Editing an antibody Fv against a Streptomyces UspA domain-containing protein

The target, a UspA domain-containing protein from Streptomyces: MSETIEPLIVVGVDGSNHSKEALRWGVAQAKAIGGRVHAVMSWEWNTNPFAVGHGTPDELVGAEETARQRLADTVASAVGTSPGVPVFRRVEHGSPAQVLVDASKEAELTVVGTRGYGGFKGVLLGSVSQQVVQYAACTVVVVRAGEDED

The starting Fv, numbered sequentially along each chain: VH: QVHLVQSGAEVKEPGSSVTVSCKASGGIRSSSSISWVRQAPGQGLEWMGGIYRRSGFTTSAQRFQGRVTFTADESTTTVYMDLSSLRSDDTAVYYCARKDPWPDRVGSGEPDPNLYSWGQGTLVTVSS VL: EIVMTQSPATLSLSSGERATLSCRASRSLSDSVAWYQQKPGQAPRLLIYDASLRATGFSARFAGSGSGTEFTLTISSLQSEDSAIYYCQQFLFILLNTFGQGTKVEIK

Computed backbone of the complex, before any changes:
């Protein structure tokens, strides 16, 4: 028997309005094709490039808990608590681009916004979206939001 | 299914070190962590620490105070626990356990219960 | 730090009785608690995840409940094969595995 299950749509989420629009698009697409959605947010410990690769348990718990709460709030704000398709929240450690590129290996689609949190207005694609477009293992959808809606 | 296979039992002298390996036959996803848990005879489960597969980032329980090191090979199929300065009270069965990110569900449905699995255990005996 | 506290330490009951095991967390975990069954000489087996979802291979006699800081495992009609040590575990954080001290369940 084939292990064909609902197509997976991965959506990169960082709490920005661009990422919320990406999530709404991904949920709408999942409804149309009978798919499921993973809303994926990354977190990092010690973004200083000279930091050691070790953290105490309490520090790691705090960082992961913050990301988990932020993701939950973002998903609820964007698509509510009953979105009509399976939506899963995933919090993963790593750089945003690497997390999404890795997640794309298991997905039919990877969906990102044009810009992320803190992105420059004059730039067509934020750095995370550029890397995902370049390196993802599946079709990438870049969702455009209105300029003044940020 | 992914099976975690650990290296065989060891008998060690006090003051020496031990390396226990943990190999996943289907590989270890980049999003996974490997945790190490030990159980001394007649005692409960004691978490020792773990390693993120993607980044190699580690953490350890304070009671092991720099005695334990977690590493992974580049093929990402095997992780290692090294415990140094062994004492007789380090005699225990050492388990590795894979833990995938636990997706939080919005709406109906159930997560896959195969997201957490244990190796068979490795008995390390430190002779007194 | 997250501390998981189990009670009682030992629960000795007759076959057919209802066993109730408690687990308290030092901070709110929502539903992110797992329960494990461990028999002598074996690795722990995942029994309950997300506080109330039963793992494949376990009878409906096993039920988990609770949220936040208080969690309960119930065995509705205790059978001889249920003699084991049961551990609760916080399941919320990917690298941190915190276990309770265990509750030993025995048949009189």
């Amino acid at each position: 028997m084939s292990e064909t299950i609902e197509p997976l749509i991965v959506v990169g989420v960082d709490g920005s309005n661009h990422s919320k629009e990406a999530l709404r698009w991904g949920v709408a697409q999942a409804k149309a094709i009978g798919g499921r959605v993973h809303a994926v947010m990354s977190w990092e410990w010690n973004t200083n490039p000279f930091a050691v690769g070790h953290g105490t348990p309490d520090e790691l718990v705090g960082a992961e808990e913050t990301a988990r709460q932020r993701l939950a709030d973002t998903v609820a704000s964007a698509v509510g608590t009953s979105p009509g398709v399976p939506v899963f929240r995933r919090v993963e450690h790593g750089s945003p681009a690497q997390v999404l590129v890795d997640a794309s290996k298991e997905a039919e689609l990877t969906v990102v916004g044009t810009r992320g949190y803190g992105g420059f207005k004059g730039v067509l694609l934020g750095s995370v979206s550029q890397q995902v477009v370049q390196y993802a293992a599946c079709t990438v959808v870049v969702v455009r939001a209105g300029e003044d809606e940020d | 299914q992914v099976h975690l296979v650990q290296s065989g039992a060891e008998v060690k002298e006090p003051g020496s070190s031990v390396t226990v390996s943990c190999k996943a036959s289907g590989g270890i996803r980049s999003s996974s962590s490997i945790s190490w848990v030990r159980q001394a005879p007649g005692q409960g489960l004691e978490w020792m620490g773990g390693i993120y597969r993607r980044s190699g980032f580690t953490t350890s329980a304070q009671r092991f105070q720099g005695r334990v090191t977690f590493t992974a090979d580049e093929s990402t199929t095997t992780v290692y626990m090294d415990l140094s300065s062994l004492r007789s009270d380090d005699t225990a069965v050492y388990y590795c356990a894979r833990k995938d990110p636990w997706p939080d569900r919005v709406g109906s449905g159930e997560p896959d219960p195969n997201l957490y699995s244990w190796g068979q255990g490795t008995l390390v005996t430190v002779s007194s | 730090e997250i501390v998981m506290t189990q009670s009682p330490a030992t629960l000795s009951l007759s076959s057919g009785e209802r066993a109730t095991l408690s687990c308290r967390a030092s901070r709110s975990l929502s539903d992110s608690v797992a329960w494990y069954q461990q028999k002598p000489g074996q690795a722990p087996r995942l029994l309950i995840y997300d506080a109330s979802l039963r793992a494949t291979g376990f009878s409906a006699r096993f039920a988990g409940s609770g949220s936040g800081t208080e969690f309960t495992l119930t065995i509705s009609s205790l059978q001889s094969e249920d003699s084991a040590i049961y551990y609760c575990q916080q399941f919320l954080f990917i690298l941190l595995n915190t276990f309770g001290q265990g509750t030993k369940v025995e048949i009189k």

All structures and effects on binding here are computed from a model of the interface, not measured.

Design 1. Heavy-chain R105H is predicted to make the antibody a much looser binder than the incumbent, here the starting Fv. Heavy-chain R105, in CDR-H3, rests against F88 on a target strand. Arginine's long stem and flat tip can lie along an aromatic ring, and the shorter histidine may lack that reach. The variant cannot be placed reliably on the target, so this remains an inference. The edit is dropped.

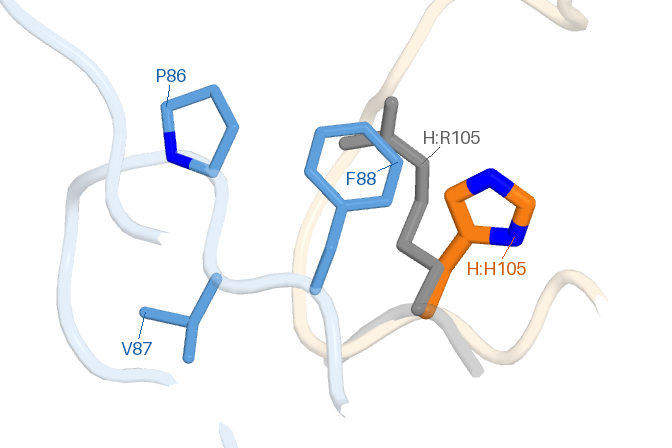
Heavy-chain R105H near target P86, V87 and F88, with the old side chain in gray, the new one in orange and the target's residues in blue. Here and below, any dashes link polar atoms that lie close in one sampled model; the description keeps to bonds found in a majority of the models.

Design 2. For heavy-chain R29L with heavy-chain D104E, the predicted effect on binding is unfavorable. R29, in CDR-H1, forms a salt bridge with target E106, which leucine cannot make. D104, in CDR-H3, pairs with target R68 and R89, and glutamate keeps the charge but holds it farther out. With an uncertain pose and simultaneous edits, the loss cannot be assigned to either. Neither is kept.

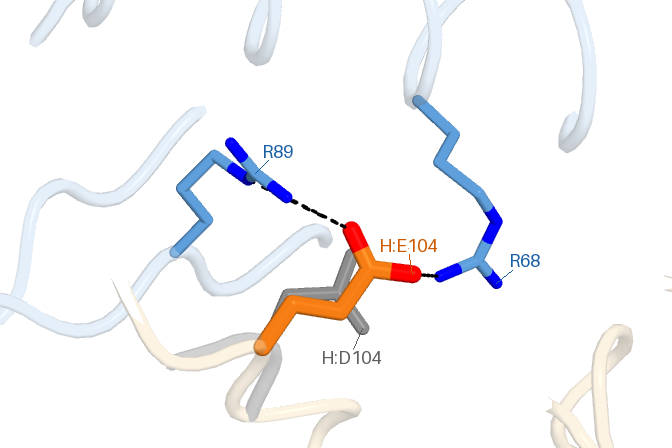
Heavy-chain D104E beside target R68 and R89.

Design 3. Heavy-chain D104A is evaluated on its own, and the computed call is neutral. Alanine gives up the salt bridges to target R68 and R89 and the packing against R89, but the backbone-to-backbone hydrogen bond with R89 survives. The charge appears dispensable, perhaps because pairing charges barely repays the cost of taking them out of water. With nothing gained, the incumbent stays.

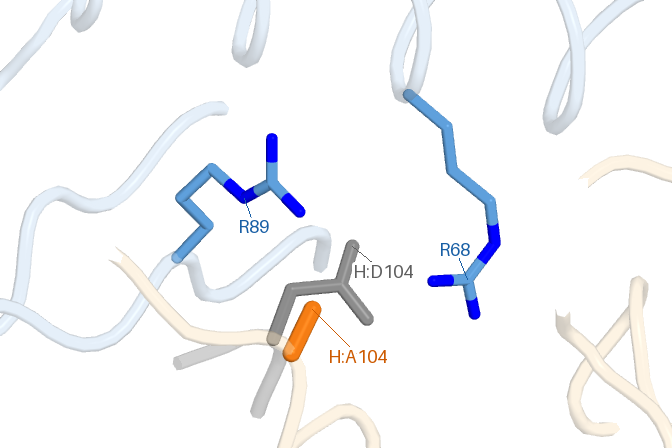
Heavy-chain D104A beside target R68 and R89.

Design 4. In the light-chain F93L variant, predicted recognition of the target is poorer. F93, in CDR-L3, lies across V61, E64 and E65 on a target helix. Leucine is also hydrophobic, but it is smaller and probably covers that surface less well than a flat ring. The model gives no dependable pose to confirm this, and phenylalanine stays.

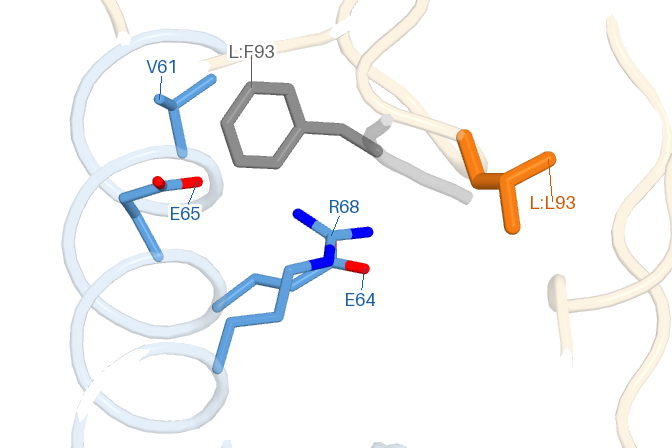
Light-chain F93L with target V61, E64, E65 and R68.

Design 5. Heavy-chain Y52W is expected to give a far looser binder than the incumbent. Y52, in CDR-H2, packs against target H93. Tryptophan remains aromatic but is bulkier and lacks the hydroxyl, so the site may depend on tyrosine's particular shape. How the variant would sit on the target is unresolved, and it is set aside.

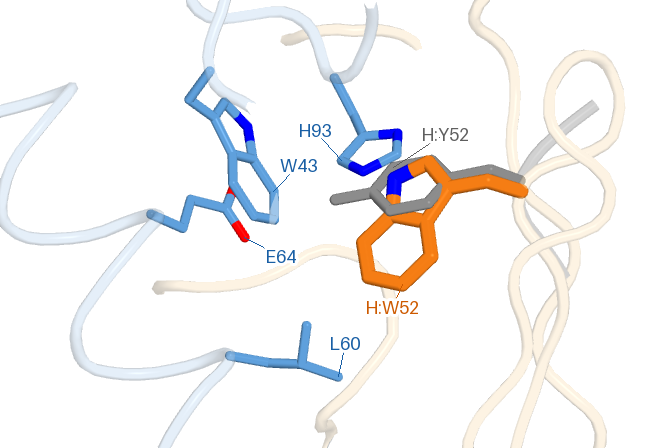
Heavy-chain Y52W among target W43, L60, E64 and H93.

Design 6. Heavy-chain Y52N together with heavy-chain R105V is modelled as unfavorable for binding. Asparagine removes the ring that meets target H93, and valine shortens the side chain that meets target F88. Either could cost contact area, but no trustworthy pose emerges and the effects cannot be separated. Both edits are discarded.

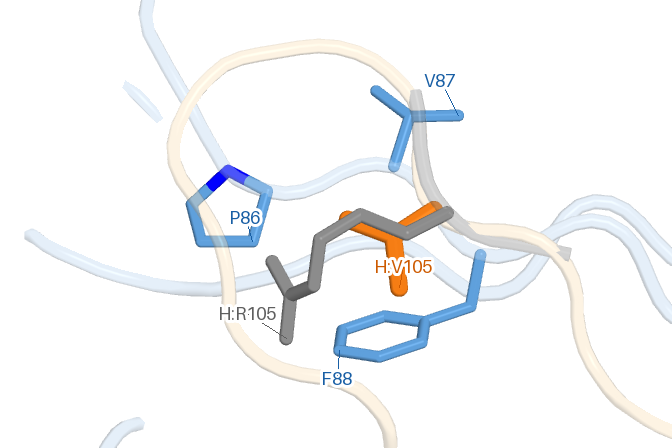
Heavy-chain R105V near target P86, V87 and F88.

Design 7. For heavy-chain W102E, the computed call on binding is strongly unfavorable. W102, in CDR-H3, only grazes target R68 and R89. An acid might seem a natural partner for those arginines, yet the variant finds no convincing pose. Such light contacts do not explain so large a loss. The tryptophan may support the shape of its own loop, and it is retained.

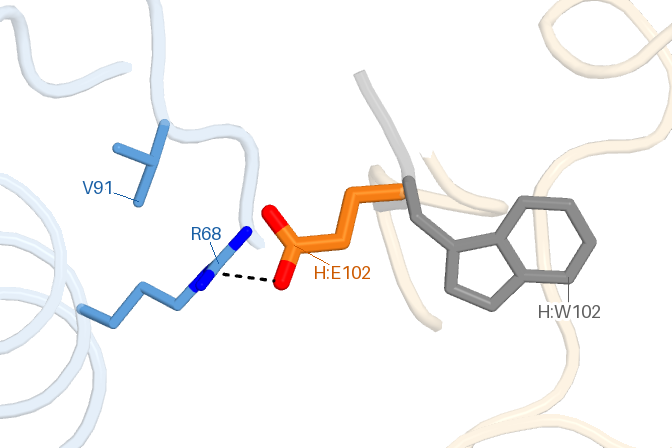
Heavy-chain W102E near target R68 and V91.

Design 8. With heavy-chain F57L, the target is predicted to be recognized better. F57, in CDR-H2, sits among target W45, G53, H54, G55, L60 and H93. Leucine keeps these contacts except G55, and in this model it also reaches target W43. A smaller, branched side chain may settle into this ring-lined site more easily than a rigid phenyl group. This design becomes the incumbent.

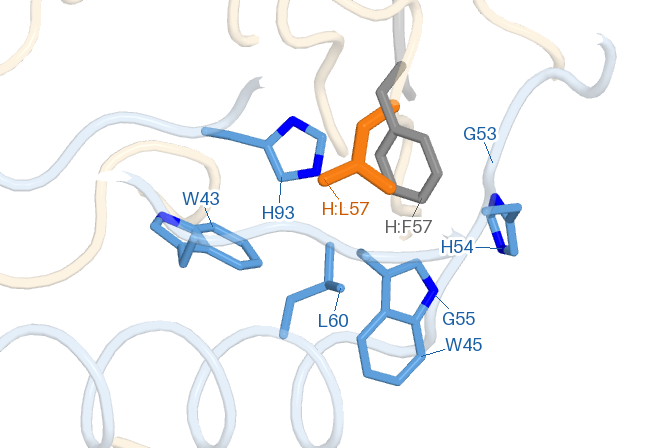
Heavy-chain F57L among target W43, W45, G53, H54, G55, L60 and H93.

Design 9. Heavy-chain S30R with heavy-chain S55T gives an antibody predicted to bind more tightly than the incumbent. In CDR-H1, S30 hydrogen-bonds to D102 on a target helix, whereas arginine forms a salt bridge with that acid and packs against it. In CDR-H2, threonine keeps the hydrogen bond from S55 to target H93 and adds packing, presumably through its methyl group. Nearby, heavy-chain R54 gains packing on target D102, while heavy-chain R29 comes close to the like charge of target R90. Each edit builds on an existing contact, though neither can be credited alone. Both join F57L in the new incumbent.

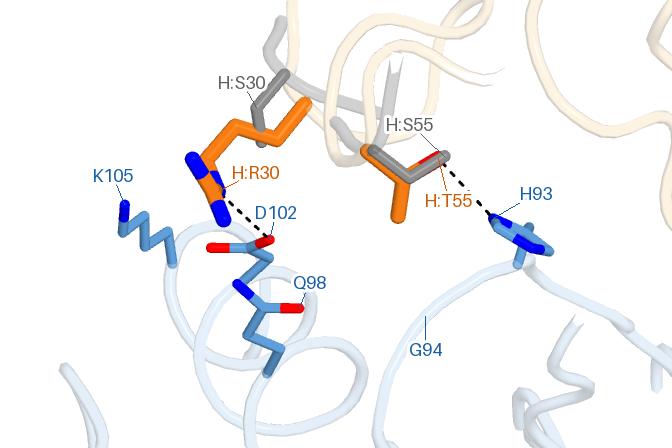
Heavy-chain S30R and S55T with target H93, G94, Q98, D102 and K105.

Design 10. The predicted effect of light-chain L92I plus light-chain F93L is unfavorable. In CDR-L3, L92 packs on target R68 and hydrogen-bonds to it through the backbone. Isoleucine loses both interactions and touches target E65 instead. Leucine at light-chain 93 keeps target E64 but leaves V61 and E65, and heavy-chain R54 loses its packing on target D102. The reduced coverage fits design 4, so F93L may be enough to explain the result. Neither edit is adopted.

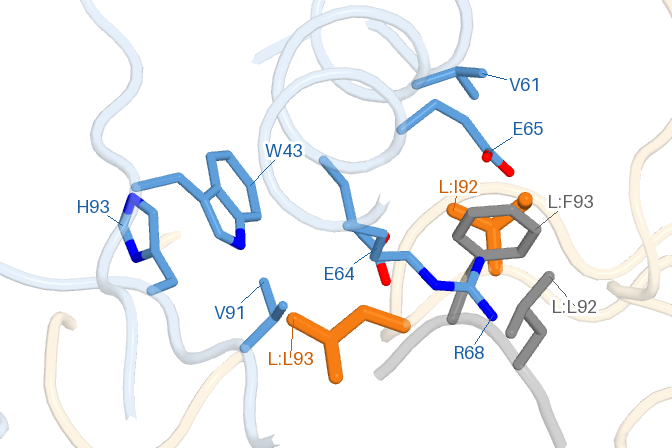
Light-chain L92I and F93L with target residues including V61, E64, E65 and R68.

Design 11. Heavy-chain R105D and heavy-chain G107E are evaluated together, and the computed call is unfavorable. In CDR-H3, aspartate abandons the contact that R105 makes with target F88, plausibly because a short acid is a poor partner for an aromatic ring. G107 only brushes target T81 and P83, and glutamate finds no lasting contact. Elsewhere, heavy-chain R54 stops packing on target D102, and heavy-chain R29 is no longer close to target R90. The incumbent is unchanged.

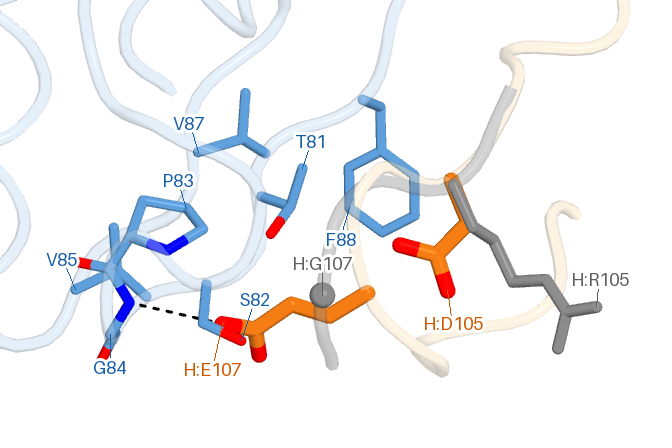
Heavy-chain R105D and G107E near target residues including T81, P83, V87 and F88.

Design 12. In the variant with heavy-chain G107E alone, predicted recognition of the target is intact. The glutamate now touches target E3, despite their like charges. Heavy-chain W102 gains packing on target F88 and R90, and heavy-chain R29 is again clear of R90, while heavy-chain D104 loses its salt bridge to target R68 and its packing on R89. These shifts may cancel. The result points to R105D as the likelier cause of the loss in design 11, but G107E offers no gain and is not carried forward.

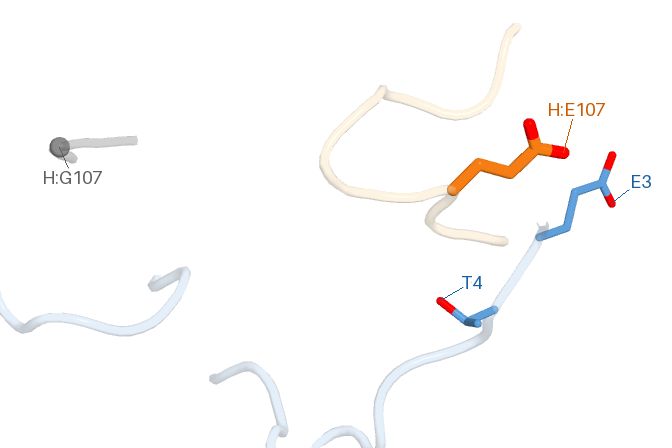
Heavy-chain G107E near target E3 and T4, with the old binder laid onto the new pose.

Design 13. Heavy-chain R54L with light-chain L92N is expected to loosen binding relative to the incumbent. R54, in CDR-H2, forms salt bridges with target E92 and D102, hydrogen-bonds to the backbone of H93, and packs on Q98, V99 and D102. Leucine preserves the packing but none of the polar bonds. Asparagine at light-chain 92 keeps the backbone hydrogen bond to target R68 without the packing, and heavy-chain R30 no longer packs on target D102. The lost salt bridges are a plausible cause, although either edit could contribute. Both are rejected.

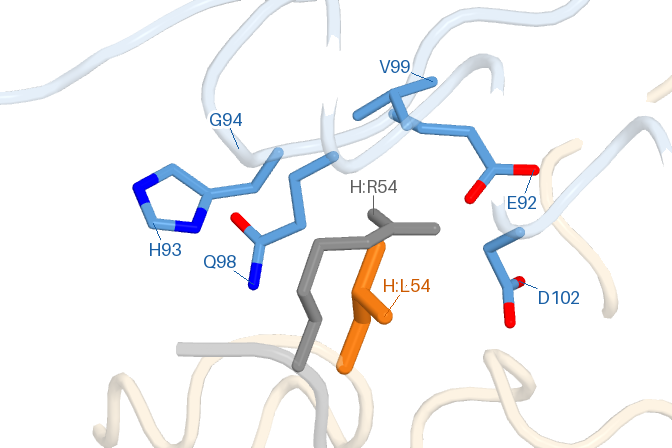
Heavy-chain R54L with target E92, H93, G94, Q98, V99 and D102.

Design 14. Heavy-chain R54S is modelled as strongly unfavorable for binding. Serine loses the arginine's polar bonds and its packing, leaving only a faint touch on target H93. Heavy-chain Y52 also loses a hydrogen bond to the H93 backbone. New packing by heavy-chain Y52 on target W43 and by heavy-chain R29 on target E106 does not make up for this. The milder loss in design 13 suggests that arginine's length matters as well as its charge. R54 stays.

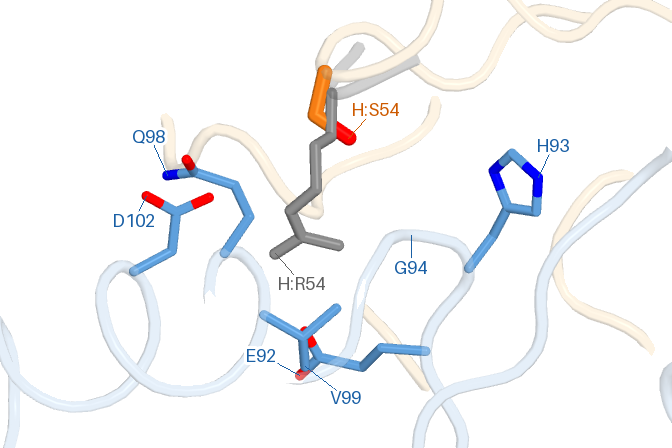
Heavy-chain R54S with target E92, H93, G94, Q98, V99 and D102.

Design 15. For light-chain R27I, the computed call on binding is neutral. R27, in CDR-L1, pairs with target E65 in the starting model, but in the incumbent it merely skims target V61. Isoleucine makes no consistent contact. The position seems to lie at the rim of the interface with little to lose, and the edit is not taken up.

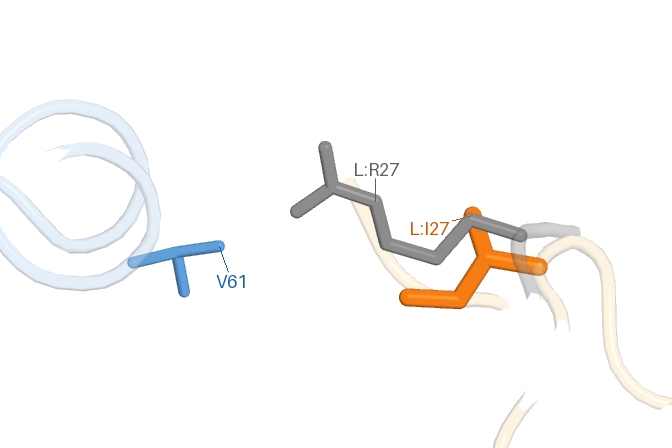
Light-chain R27I near target V61.

Design 16. With heavy-chain R54D and heavy-chain D104Q, predicted recognition of the target is far poorer. Aspartate puts a negative charge where arginine pairs with target E92 and D102, while glutamine removes the charge that meets target R68 and R89. The pose is too uncertain to read. Since D104A is tolerated and R54S is very costly, R54D is the likelier cause, though it is not tested alone. Neither edit is kept.

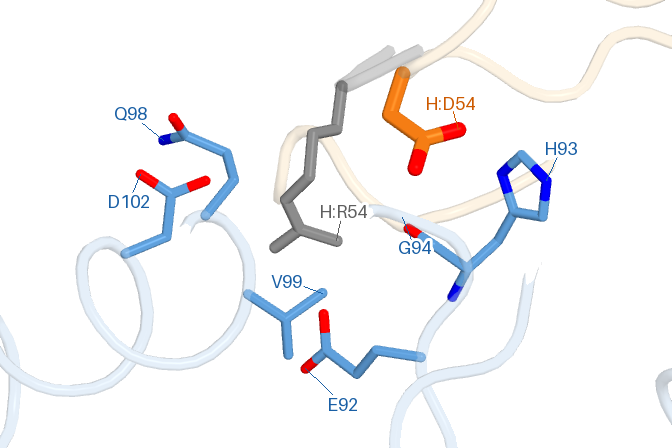
Heavy-chain R54D with target E92, H93, G94, Q98, V99 and D102.

Design 17. Heavy-chain T59V is expected to make a looser binder than the incumbent. T59, in CDR-H2, hydrogen-bonds to the backbone of target G55 and packs on L60. Valine has nearly the same shape, keeps L60 and adds packing on target T56 and P57, but it has no hydroxyl. The hydrogen bond appears to be worth more than the extra packing, so threonine stays.

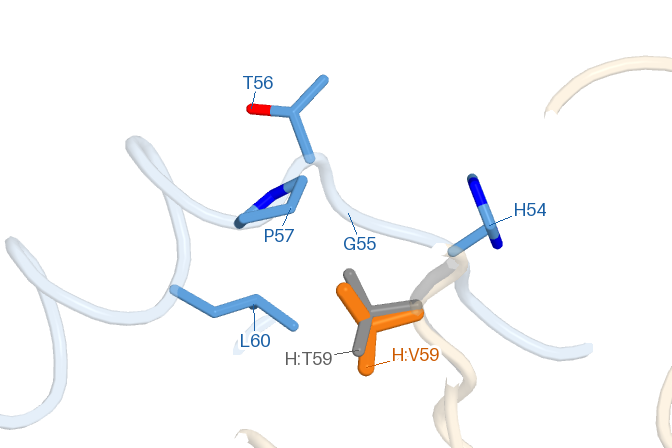
Heavy-chain T59V with target H54, G55, T56, P57 and L60.

The best design overall is design 9, which carries heavy-chain S30R, S55T and F57L. It is predicted to bind far better than the starting Fv, with moderate confidence in the modelled interface.

Its sequence: VH: QVHLVQSGAEVKEPGSSVTVSCKASGGIRRSSSISWVRQAPGQGLEWMGGIYRRTGLTTSAQRFQGRVTFTADESTTTVYMDLSSLRSDDTAVYYCARKDPWPDRVGSGEPDPNLYSWGQGTLVTVSS VL: EIVMTQSPATLSLSSGERATLSCRASRSLSDSVAWYQQKPGQAPRLLIYDASLRATGFSARFAGSGSGTEFTLTISSLQSEDSAIYYCQQFLFILLNTFGQGTKVEIK

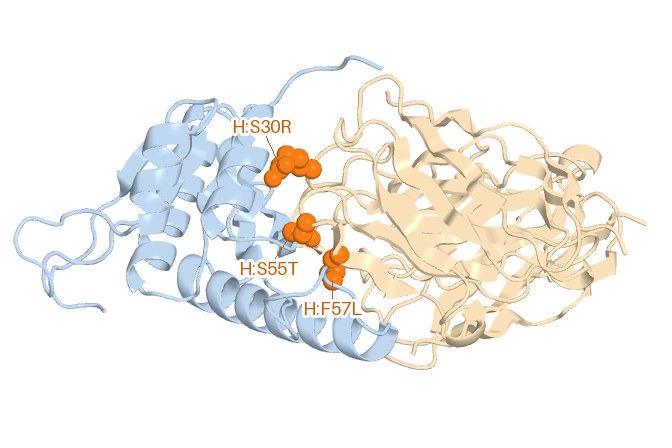
The whole final complex, with the target in pale blue, the binder in pale orange and the side chains that differ from the start as orange spheres.

The predictions favor long, positive side chains facing the target's acidic patch of E92, D102 and E106. Heavy-chain R54 is the clearest case, with R30 and R29 alongside it. Around target H93, they favor tyrosine at heavy-chain 52 and leucine at 57, with threonine at 55 supported only in combination with R30. The target's G53 to G55 loop is held by hydrogen bonds from heavy-chain T58 and T59, and the hydroxyl at 59 is worth keeping.

In CDR-H3, the models favor keeping W102 and the arginine at 105 that lies against target F88. Heavy-chain D104 and V106 pair backbone to backbone with the target strand at R89 and V87, although V106 is untested. On the target helix bearing V61, E64 and E65, the preference is for an aromatic ring at light-chain 93. Heavy-chain 104 and 107 and light-chain 27 each tolerate a substitution without predicted gain.

The changes to avoid, by these predictions, are a short or acidic residue at heavy-chain 54, a shorter one at 105, an acid at 102, tryptophan at 52, valine at 59 and leucine at light-chain 93.